# A nanobody against a Deferribacter STAS/SEC14 domain-containing protein

A lone tyrosine is the only aromatic residue in this site on a STAS/SEC14 domain-containing protein from Deferribacter. It shares a helical face with a methionine, two glutamates and a lysine, and strand residues extend the surface to one side.

Target sequence: MDRLQVISHKGKTIIYLDFSKATPMEFYQLIEEGKKVISSLQKGSVYTLVNVTDLMGGKEQQLALKDFAEHNKPFVKVGAVVGVTGWRKAVYSLILRLTGRKNLKLCNTLEEAKDWLATQ

Starting nanobody: QVQLVESGGGLVQAGGTLKLSCAASGSIADVLNLAWYRQAPGKQRELVASISQSGKALYADSVKGRFTISKDNAENTLYLRMNSLKPEDTAVYYCKAKRSYQALLLNYWGQGTQVTVSS

Structure prediction before any mutation:
Amino acid sequence: MDRLQVISHKGKTIIYLDFSKATPMEFYQLIEEGKKVISSLQKGSVYTLVNVTDLMGGKEQQLALKDFAEHNKPFVKVGAVVGVTGWRKAVYSLILRLTGRKNLKLCNTLEEAKDWLATQ
Amino acid sequence: QVQLVESGGGLVQAGGTLKLSCAASGSIADVLNLAWYRQAPGKQRELVASISQSGKALYADSVKGRFTISKDNAENTLYLRMNSLKPEDTAVYYCKAKRSYQALLLNYWGQGTQVTVSS
């Protein structure tokens, strides 16, 4: 299954980015593709769902995720993130602080995230 | 709609070189991502190399340093130069294009070209 998908859920179009268990090649490919797709859409209009379940990576990947969040900020209306557990919670909080993102929600499951996005 | 046609496969001795081509029926300058995948008998199809719209190339560890992906936007053609071929590179190689149109993602696959590396 492709890691970048456009899904329709209860009338909402959501850009789904599946970083789960990604290899470094898959991770950077998805970053590049995600940036292009999101920046091609109207500013302030994009609904995103990001899955980082079991994503492994060090400081380099963490910095790439910060850059990704910053790049996407002017385009995203609201976003949901799934898979933020353990040490990833501290990274997530730091990214929010450094980028000023206020339009992201942590969800426990993909279905919860899709349902929440559909109410927004 | 984009059609993709691979060519350049064949039988080659280990250590040899092949260059695969993937001719597209339309413009590739604005596609989101172009990639080569391969599938050996009994295995899942795996990503080998990709090149982004901006020209950034990425490689699987198993081929890094031996394979080179490139594209020619004027010729609407994607290439894979394969050097230092090994028997484990034997597979059907597929070209893939991913296009974004508004909020729609479209994936196009070629029919595949067989690469066989003899020991």
């Amino acid at each position: 299954m492709d890691r970048l998908q456009v899904i329709s859920h209860k009338g909402k179009t959501i850009i789904y980015l599946d970083f789960s268990k990604a290899t470094p090649m898959e991770f950077y490919q998805l970053i590049e593709e995600g940036k292009k797709v999101i920046s091609s859409l109207q500013k302030g209009s994009v609904y995103t769902l990001v899955n980082v379940t079991d994503l492994m990576g060090g400081k380099e990947q963490q910095l790439a995720l910060k850059d990704f969040a910053e790049h996407n900020k002017p385009f995203v209306k609201v976003g949901a993130v799934v898979g933020v557990t353990g040490w990833r919670k501290a990274v997530y909080s730091l990214i929010l602080r450094l980028t000023g993102r206020k339009n992201l929600k942590l969800c426990n499951t993909l279905e919860e995230a899709k349902d929440w996005l559909a109410t927004q | 709609q984009v059609q993709l046609v691979e060519s350049g496969g064949g039988l080659v001795q280990a250590g040899g070189t092949l260059k695969l081509s993937c001719a597209a029926s339309g413009s590739i300058a604005d596609v989101l991502n172009l990639a080569w995948y391969r599938q050996a008998p009994g295995k899942q199809r795996e990503l080998v190399a990709s090149i982004s719209q901006s020209g950034k190339a990425l490689y699987a560890d198993s081929v890094k340093g031996r394979f080179t992906i490139s594209k020619d936007n004027a010729e609407n053609t994607l290439y894979l130069r394969m050097n230092s071929l090994k028997p484990e590179d034997t597979a059907v190689y597929y070209c893939k294009a991913k296009r974004s149109y508004q909020a729609l993602l479209l994936n196009y696959w070629g029919q595949g070209t067989q690469v066989t590396v003899s020991s």

All structures and outcomes here are computed rather than measured, with each effect reflecting how a structure prediction model rates the interface. Numbering is sequential along each chain and follows no antibody scheme.

At the start, binder Leu47 and Leu58 cover target Met25, with Leu58 also reaching target Tyr28 and Gln29. CDR1 lies against the helical face, while CDR3 contacts target Asp2, Glu33 and the strand from Leu4 to Val6.

## The polar contacts of CDR3 and CDR1

The first candidate, K96Y in CDR3, is predicted to bind more weakly than the start. The lysine's salt bridge to target Asp2 becomes a tyrosine hydrogen bond, and binder Asn33 moves its hydrogen bond from target Gln29 to Glu33. Either the lost charge or the added bulk could be responsible.

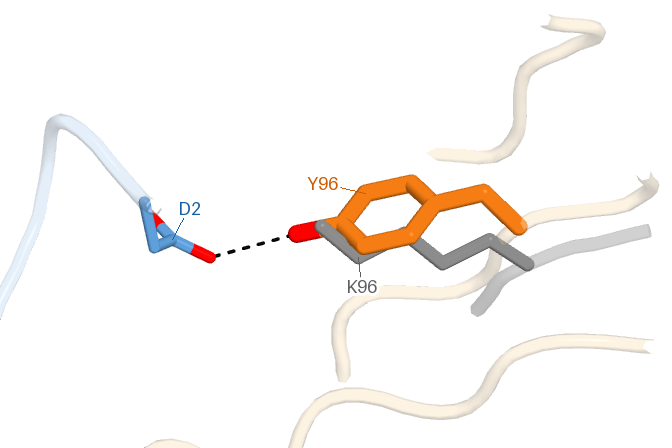
K96Y beside target Asp2, with the old side chain gray, the new one orange and target residues blue. Each close-up shows one of several predicted models, with close polar atoms joined by dashes; the description keeps to bonds found in a majority of the models.

Combining N33F in CDR1, S52N in CDR2 and L105E in CDR3 also gives a predicted loss. The model cannot place this candidate reliably, so its contacts offer no explanation. The swaps do remove a hydrogen-bonding amide and put a charge where leucine met the target strand, but neither can be singled out.

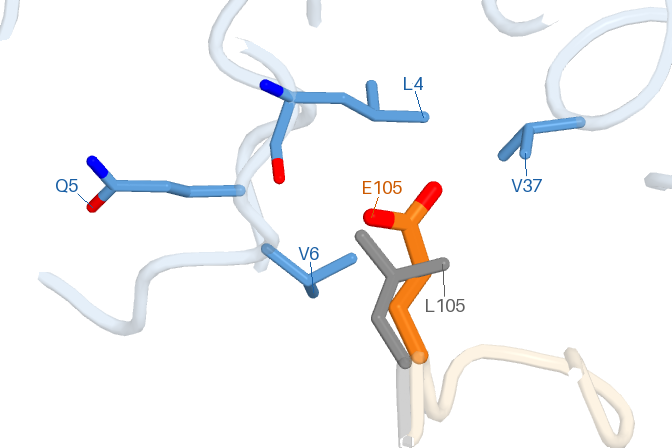
L105E laid onto the earlier pose, with target Leu4, Gln5, Val6 and Val37.

N33S alone is predicted to bind more tightly and becomes the best design so far. Like asparagine, serine rests against target Glu33, but it hydrogen bonds to that glutamate in place of target Gln29. A short hydroxyl side chain may simply fit better beside the carboxylate.

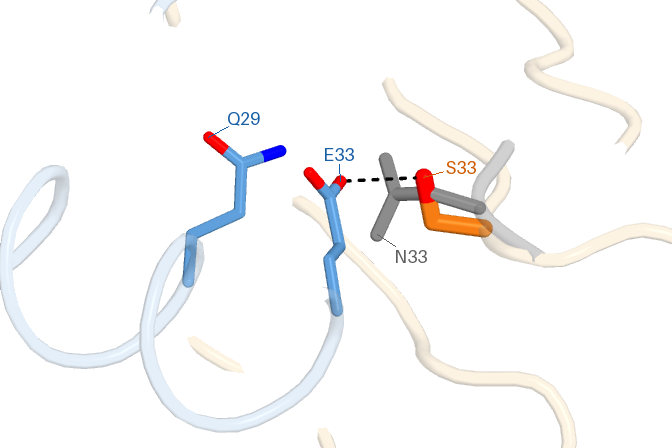
N33S with target Gln29 and Glu33.

## CDR2 along the helix

With Ser33 carried forward, Q53S leaves predicted binding about the same and is not kept. Glutamine only grazes target Lys36, whereas serine sits against it, and binder Ser52 settles onto target Glu32. The closer contact brings no evident benefit.

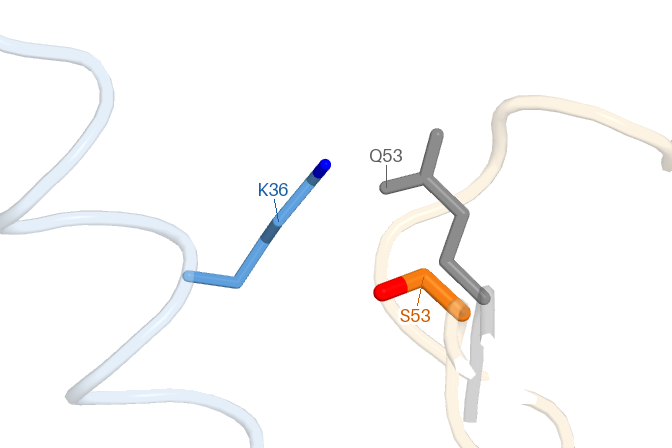
Q53S with target Lys36.

For K56Q, the predicted effect is negative. The binder's lysine lies against target Glu32 and forms a salt bridge with it, while neutral glutamine hardly reaches it. This suggests that the charge pair matters.

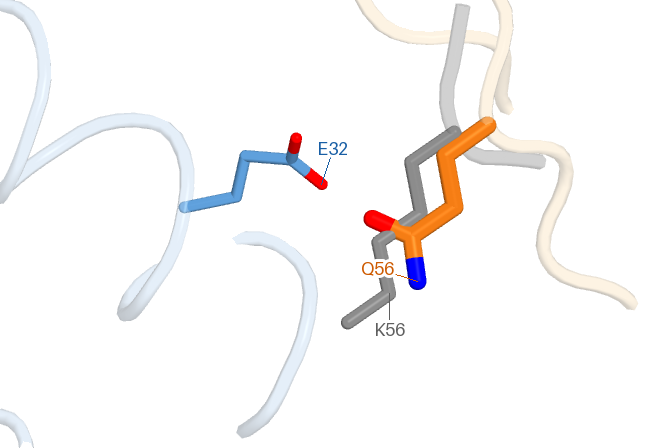
K56Q with target Glu32.

## The loops across helix and strand

A candidate with L32S in CDR1, S50D in CDR2 and L105H in CDR3 is predicted to bind about as well as the best design so far, which stays in place. Binder Ser32 and Asp50 have no stable partners, and His105 trades the strand contacts for a brush with target Met1. The nanobody adopts a different pose, so this says little about whether the original pose needs those leucines.

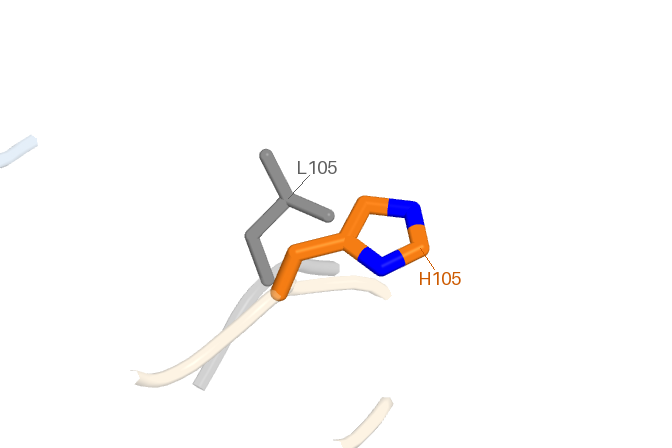
L105H, with the old binder laid onto the new pose and no target residue near enough to draw.

Together, L32I, K96L and Q102I are predicted to bind worse. Binder Ile32 keeps target Glu33 and Lys36 but loses Val37. In CDR3, Leu96 gives up the salt bridge to target Asp2, and Ile102 loses a faint contact with target Ser40 and Leu41. A new hydrogen bond from binder Asn107 to target Asp2 apparently does not compensate.

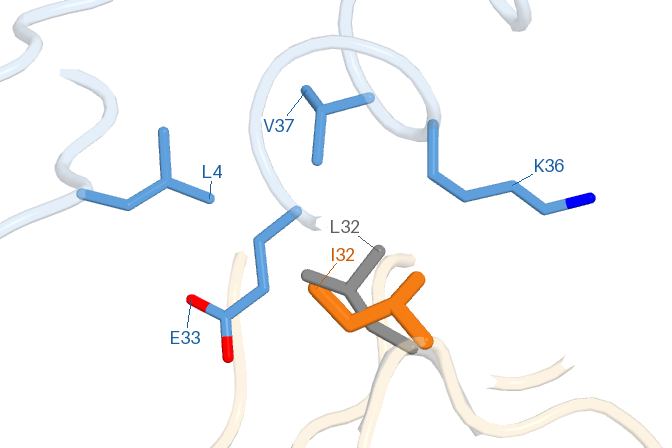
L32I with target Leu4, Glu33, Lys36 and Val37.

L58W in CDR2 brings a predicted loss. Tryptophan retains leucine's contacts with target Met25, Tyr28 and Gln29 and adds Glu32, which binder Ser52 and Ser54 now engage too. These extra contacts do not explain the result, though the large ring may fit awkwardly.

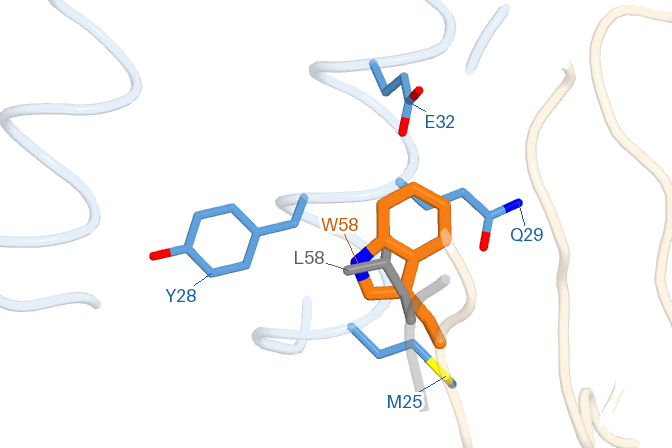
L58W with target Met25, Tyr28, Gln29 and Glu32.

The predicted effect of N107K in CDR3 is neutral. Lysine makes fuller contact with target Asp2 than asparagine does, but forms no salt bridge. Binder Lys96 and Lys98 already pair with that aspartate, perhaps leaving little for another positive charge to do.

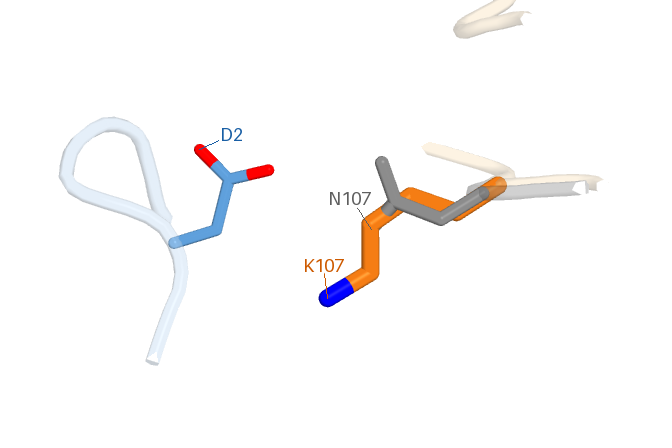
N107K with target Asp2.

## Around target Val37

L32F in CDR1 makes no real difference to predicted binding. The ring keeps target Glu33, Lys36 and Val37 and extends to Leu4. Binder Leu47 also picks up target Gln29, and binder Leu105 picks up target Val37. There seems to be room for an aromatic here, but no reward for it.

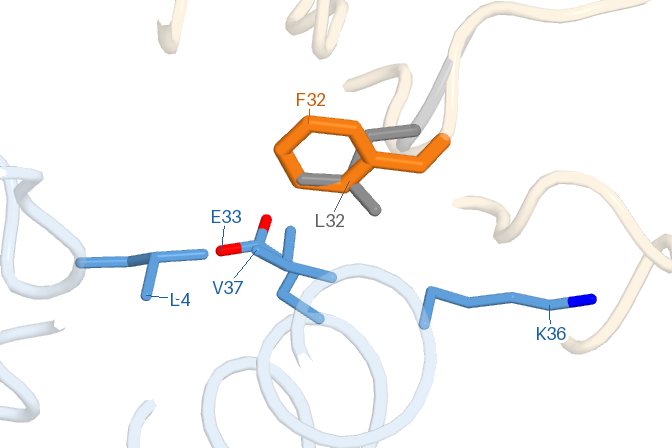
L32F with target Leu4, Glu33, Lys36 and Val37.

L32I, now on its own, is predicted to bind about equally well, so leucine stays. Isoleucine again holds target Glu33 and Lys36 while losing Val37. Since that is tolerated, the earlier loss with this swap more likely involves K96L, Q102I or the combination.

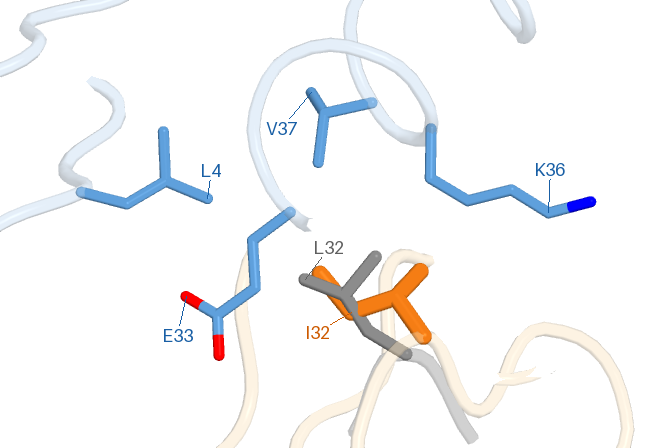
L32I as a single swap, with target Leu4, Glu33, Lys36 and Val37.

S100F in CDR3 gives a predicted gain and joins N33S in the best design so far. Serine only skims target Val37, whereas phenylalanine lies across target Val6, Val37 and Leu41. These aliphatic side chains form a nonpolar patch, and the ring probably helps by shielding it from water.

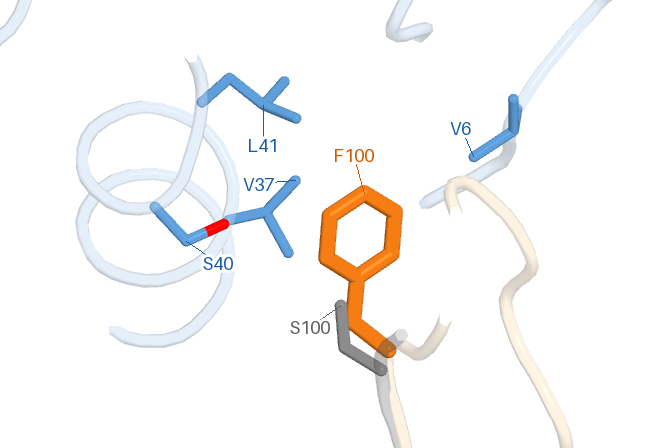
S100F with target Val6, Val37, Ser40 and Leu41.

## Around target Met25 and Gln29

Adding S50A and Q53R in CDR2 along with N107K yields a candidate predicted to bind more weakly. Binder Ala50 meets target Gln29 and binder Lys107 meets target Asp2, but Arg53 finds no lasting partner, possibly because target Lys36 repels it. Binder Leu105 also loses target Gln5 and Val6. N107K was neutral earlier, which casts some suspicion on the CDR2 pair.

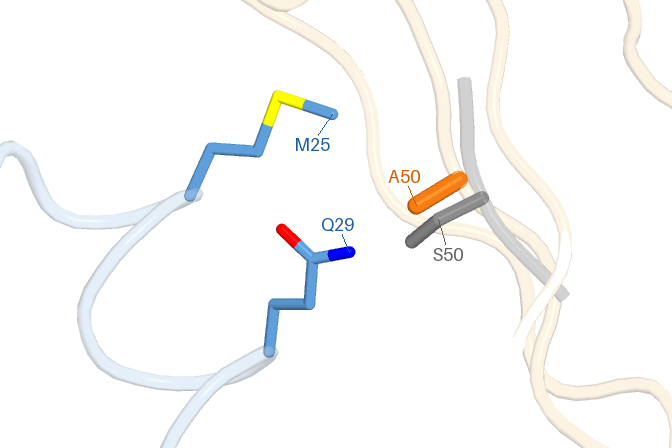
S50A with target Met25 and Gln29.

L58N is predicted to bind worse. Asparagine keeps only target Met25, giving up Tyr28 and Gln29. Taken with the tryptophan result, this suggests that the surface suits a medium-sized hydrophobic side chain better than a polar or very bulky one.

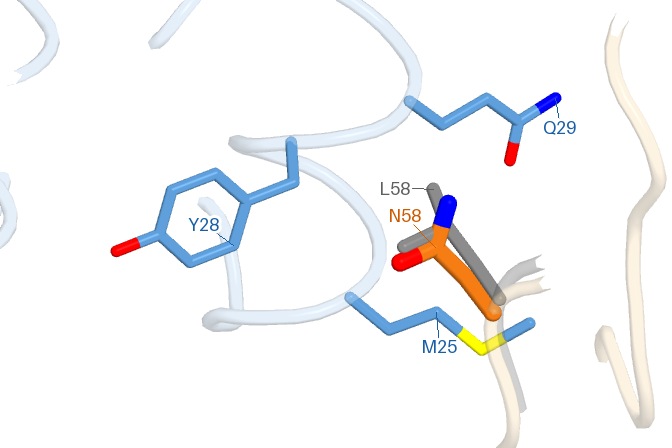
L58N with target Met25, Tyr28 and Gln29.

S33T, Y59V and N107Q, one swap in each loop, leave predicted binding essentially unchanged and are not carried forward. Threonine preserves the hydrogen bond to target Glu33, consistent with a small hydroxyl suiting that spot. Binder Val59 and Gln107 remain marginal contacts for target Met25 and Asp2, respectively. Elsewhere, binder Ser50 gains a hydrogen bond to target Gln29, while binder Leu105 loses target Gln5 and Val6.

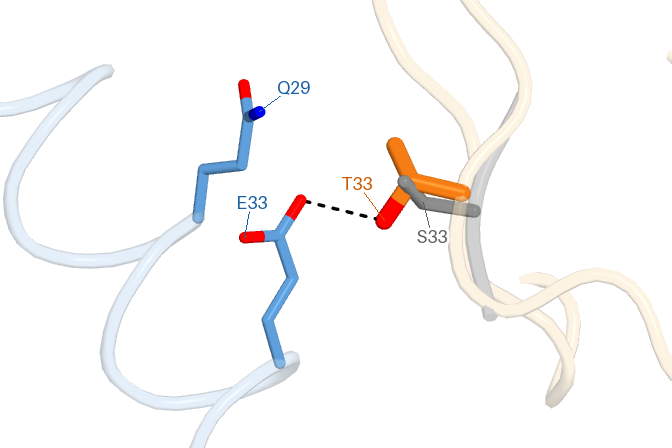
S33T with target Gln29 and Glu33.

## CDR3 against the strands

With Y101V, A103L and L105I together, the predicted effect is positive, and all are kept. Binder position 101 has no consistent contact before or after. Leu103 lightly touches target Thr13 and Leu41 as well as Val6, and Ile105 holds target Leu4 and Val6 but drops Gln5. Binder Leu32 also loses target Glu33, and binder Lys96 loses its salt bridge to target Asp2. The contacts do not clearly explain the gain, and no single swap can take credit.

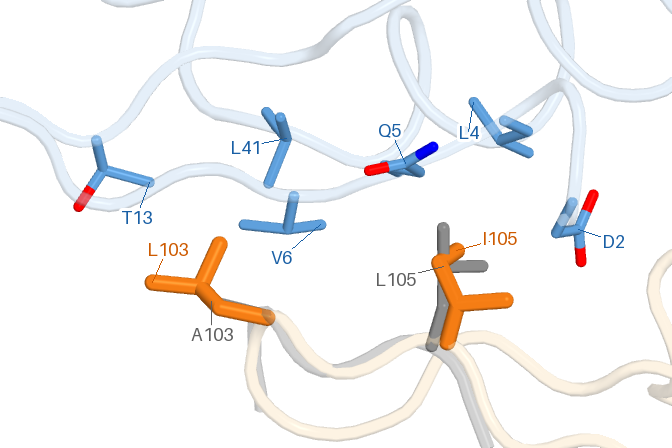
L105I and A103L with target Asp2, Leu4, Gln5, Val6, Thr13 and Leu41.

## The whole interface

The best design overall carries N33S, S100F, Y101V, A103L and L105I. It is predicted to bind far better than the start, and its interface is modelled with confidence.

Final sequence: QVQLVESGGGLVQAGGTLKLSCAASGSIADVLSLAWYRQAPGKQRELVASISQSGKALYADSVKGRFTISKDNAENTLYLRMNSLKPEDTAVYYCKAKRFVQLLILNYWGQGTQVTVSS

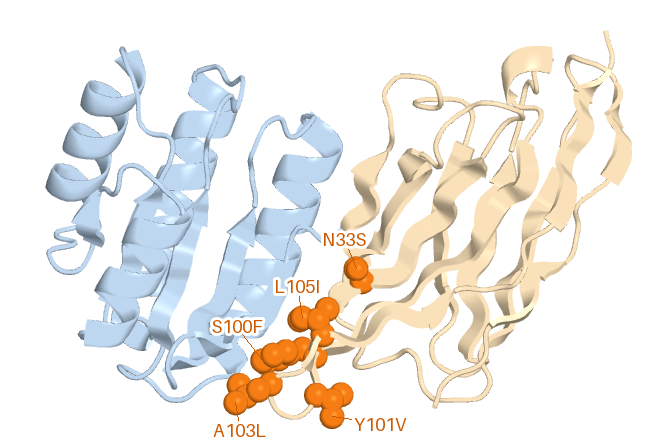
The final complex, with the target pale blue, the binder pale orange and side chains that differ from the start as orange spheres.

Against this target, the predictions favor a small hydroxyl at binder position 33 for target Glu33, and a large hydrophobic side chain such as phenylalanine at 100 for target Val37 and Leu41. In CDR2, they favor lysine at 56 opposite target Glu32 and leucine at 58 over target Met25, Tyr28 and Gln29.

Hydrophobic residues at binder positions 32 and 105 cover the helix and strand, with leucine, isoleucine or phenylalanine all tolerated at 32. Binder Leu47 on target Met25 and binder Lys98 between target Asp2 and Glu33 appear in both the starting and final interfaces, though neither is tested by a swap. Binder Lys96 is less clear: both candidates replacing it show predicted losses, yet the best design does without its salt bridge.

The predictions argue against removing the charge at 56 or making 58 polar or much larger. They also caution against judging a swap by added contacts alone, since closer contact at 32, 53 or 107 brings no predicted gain by itself.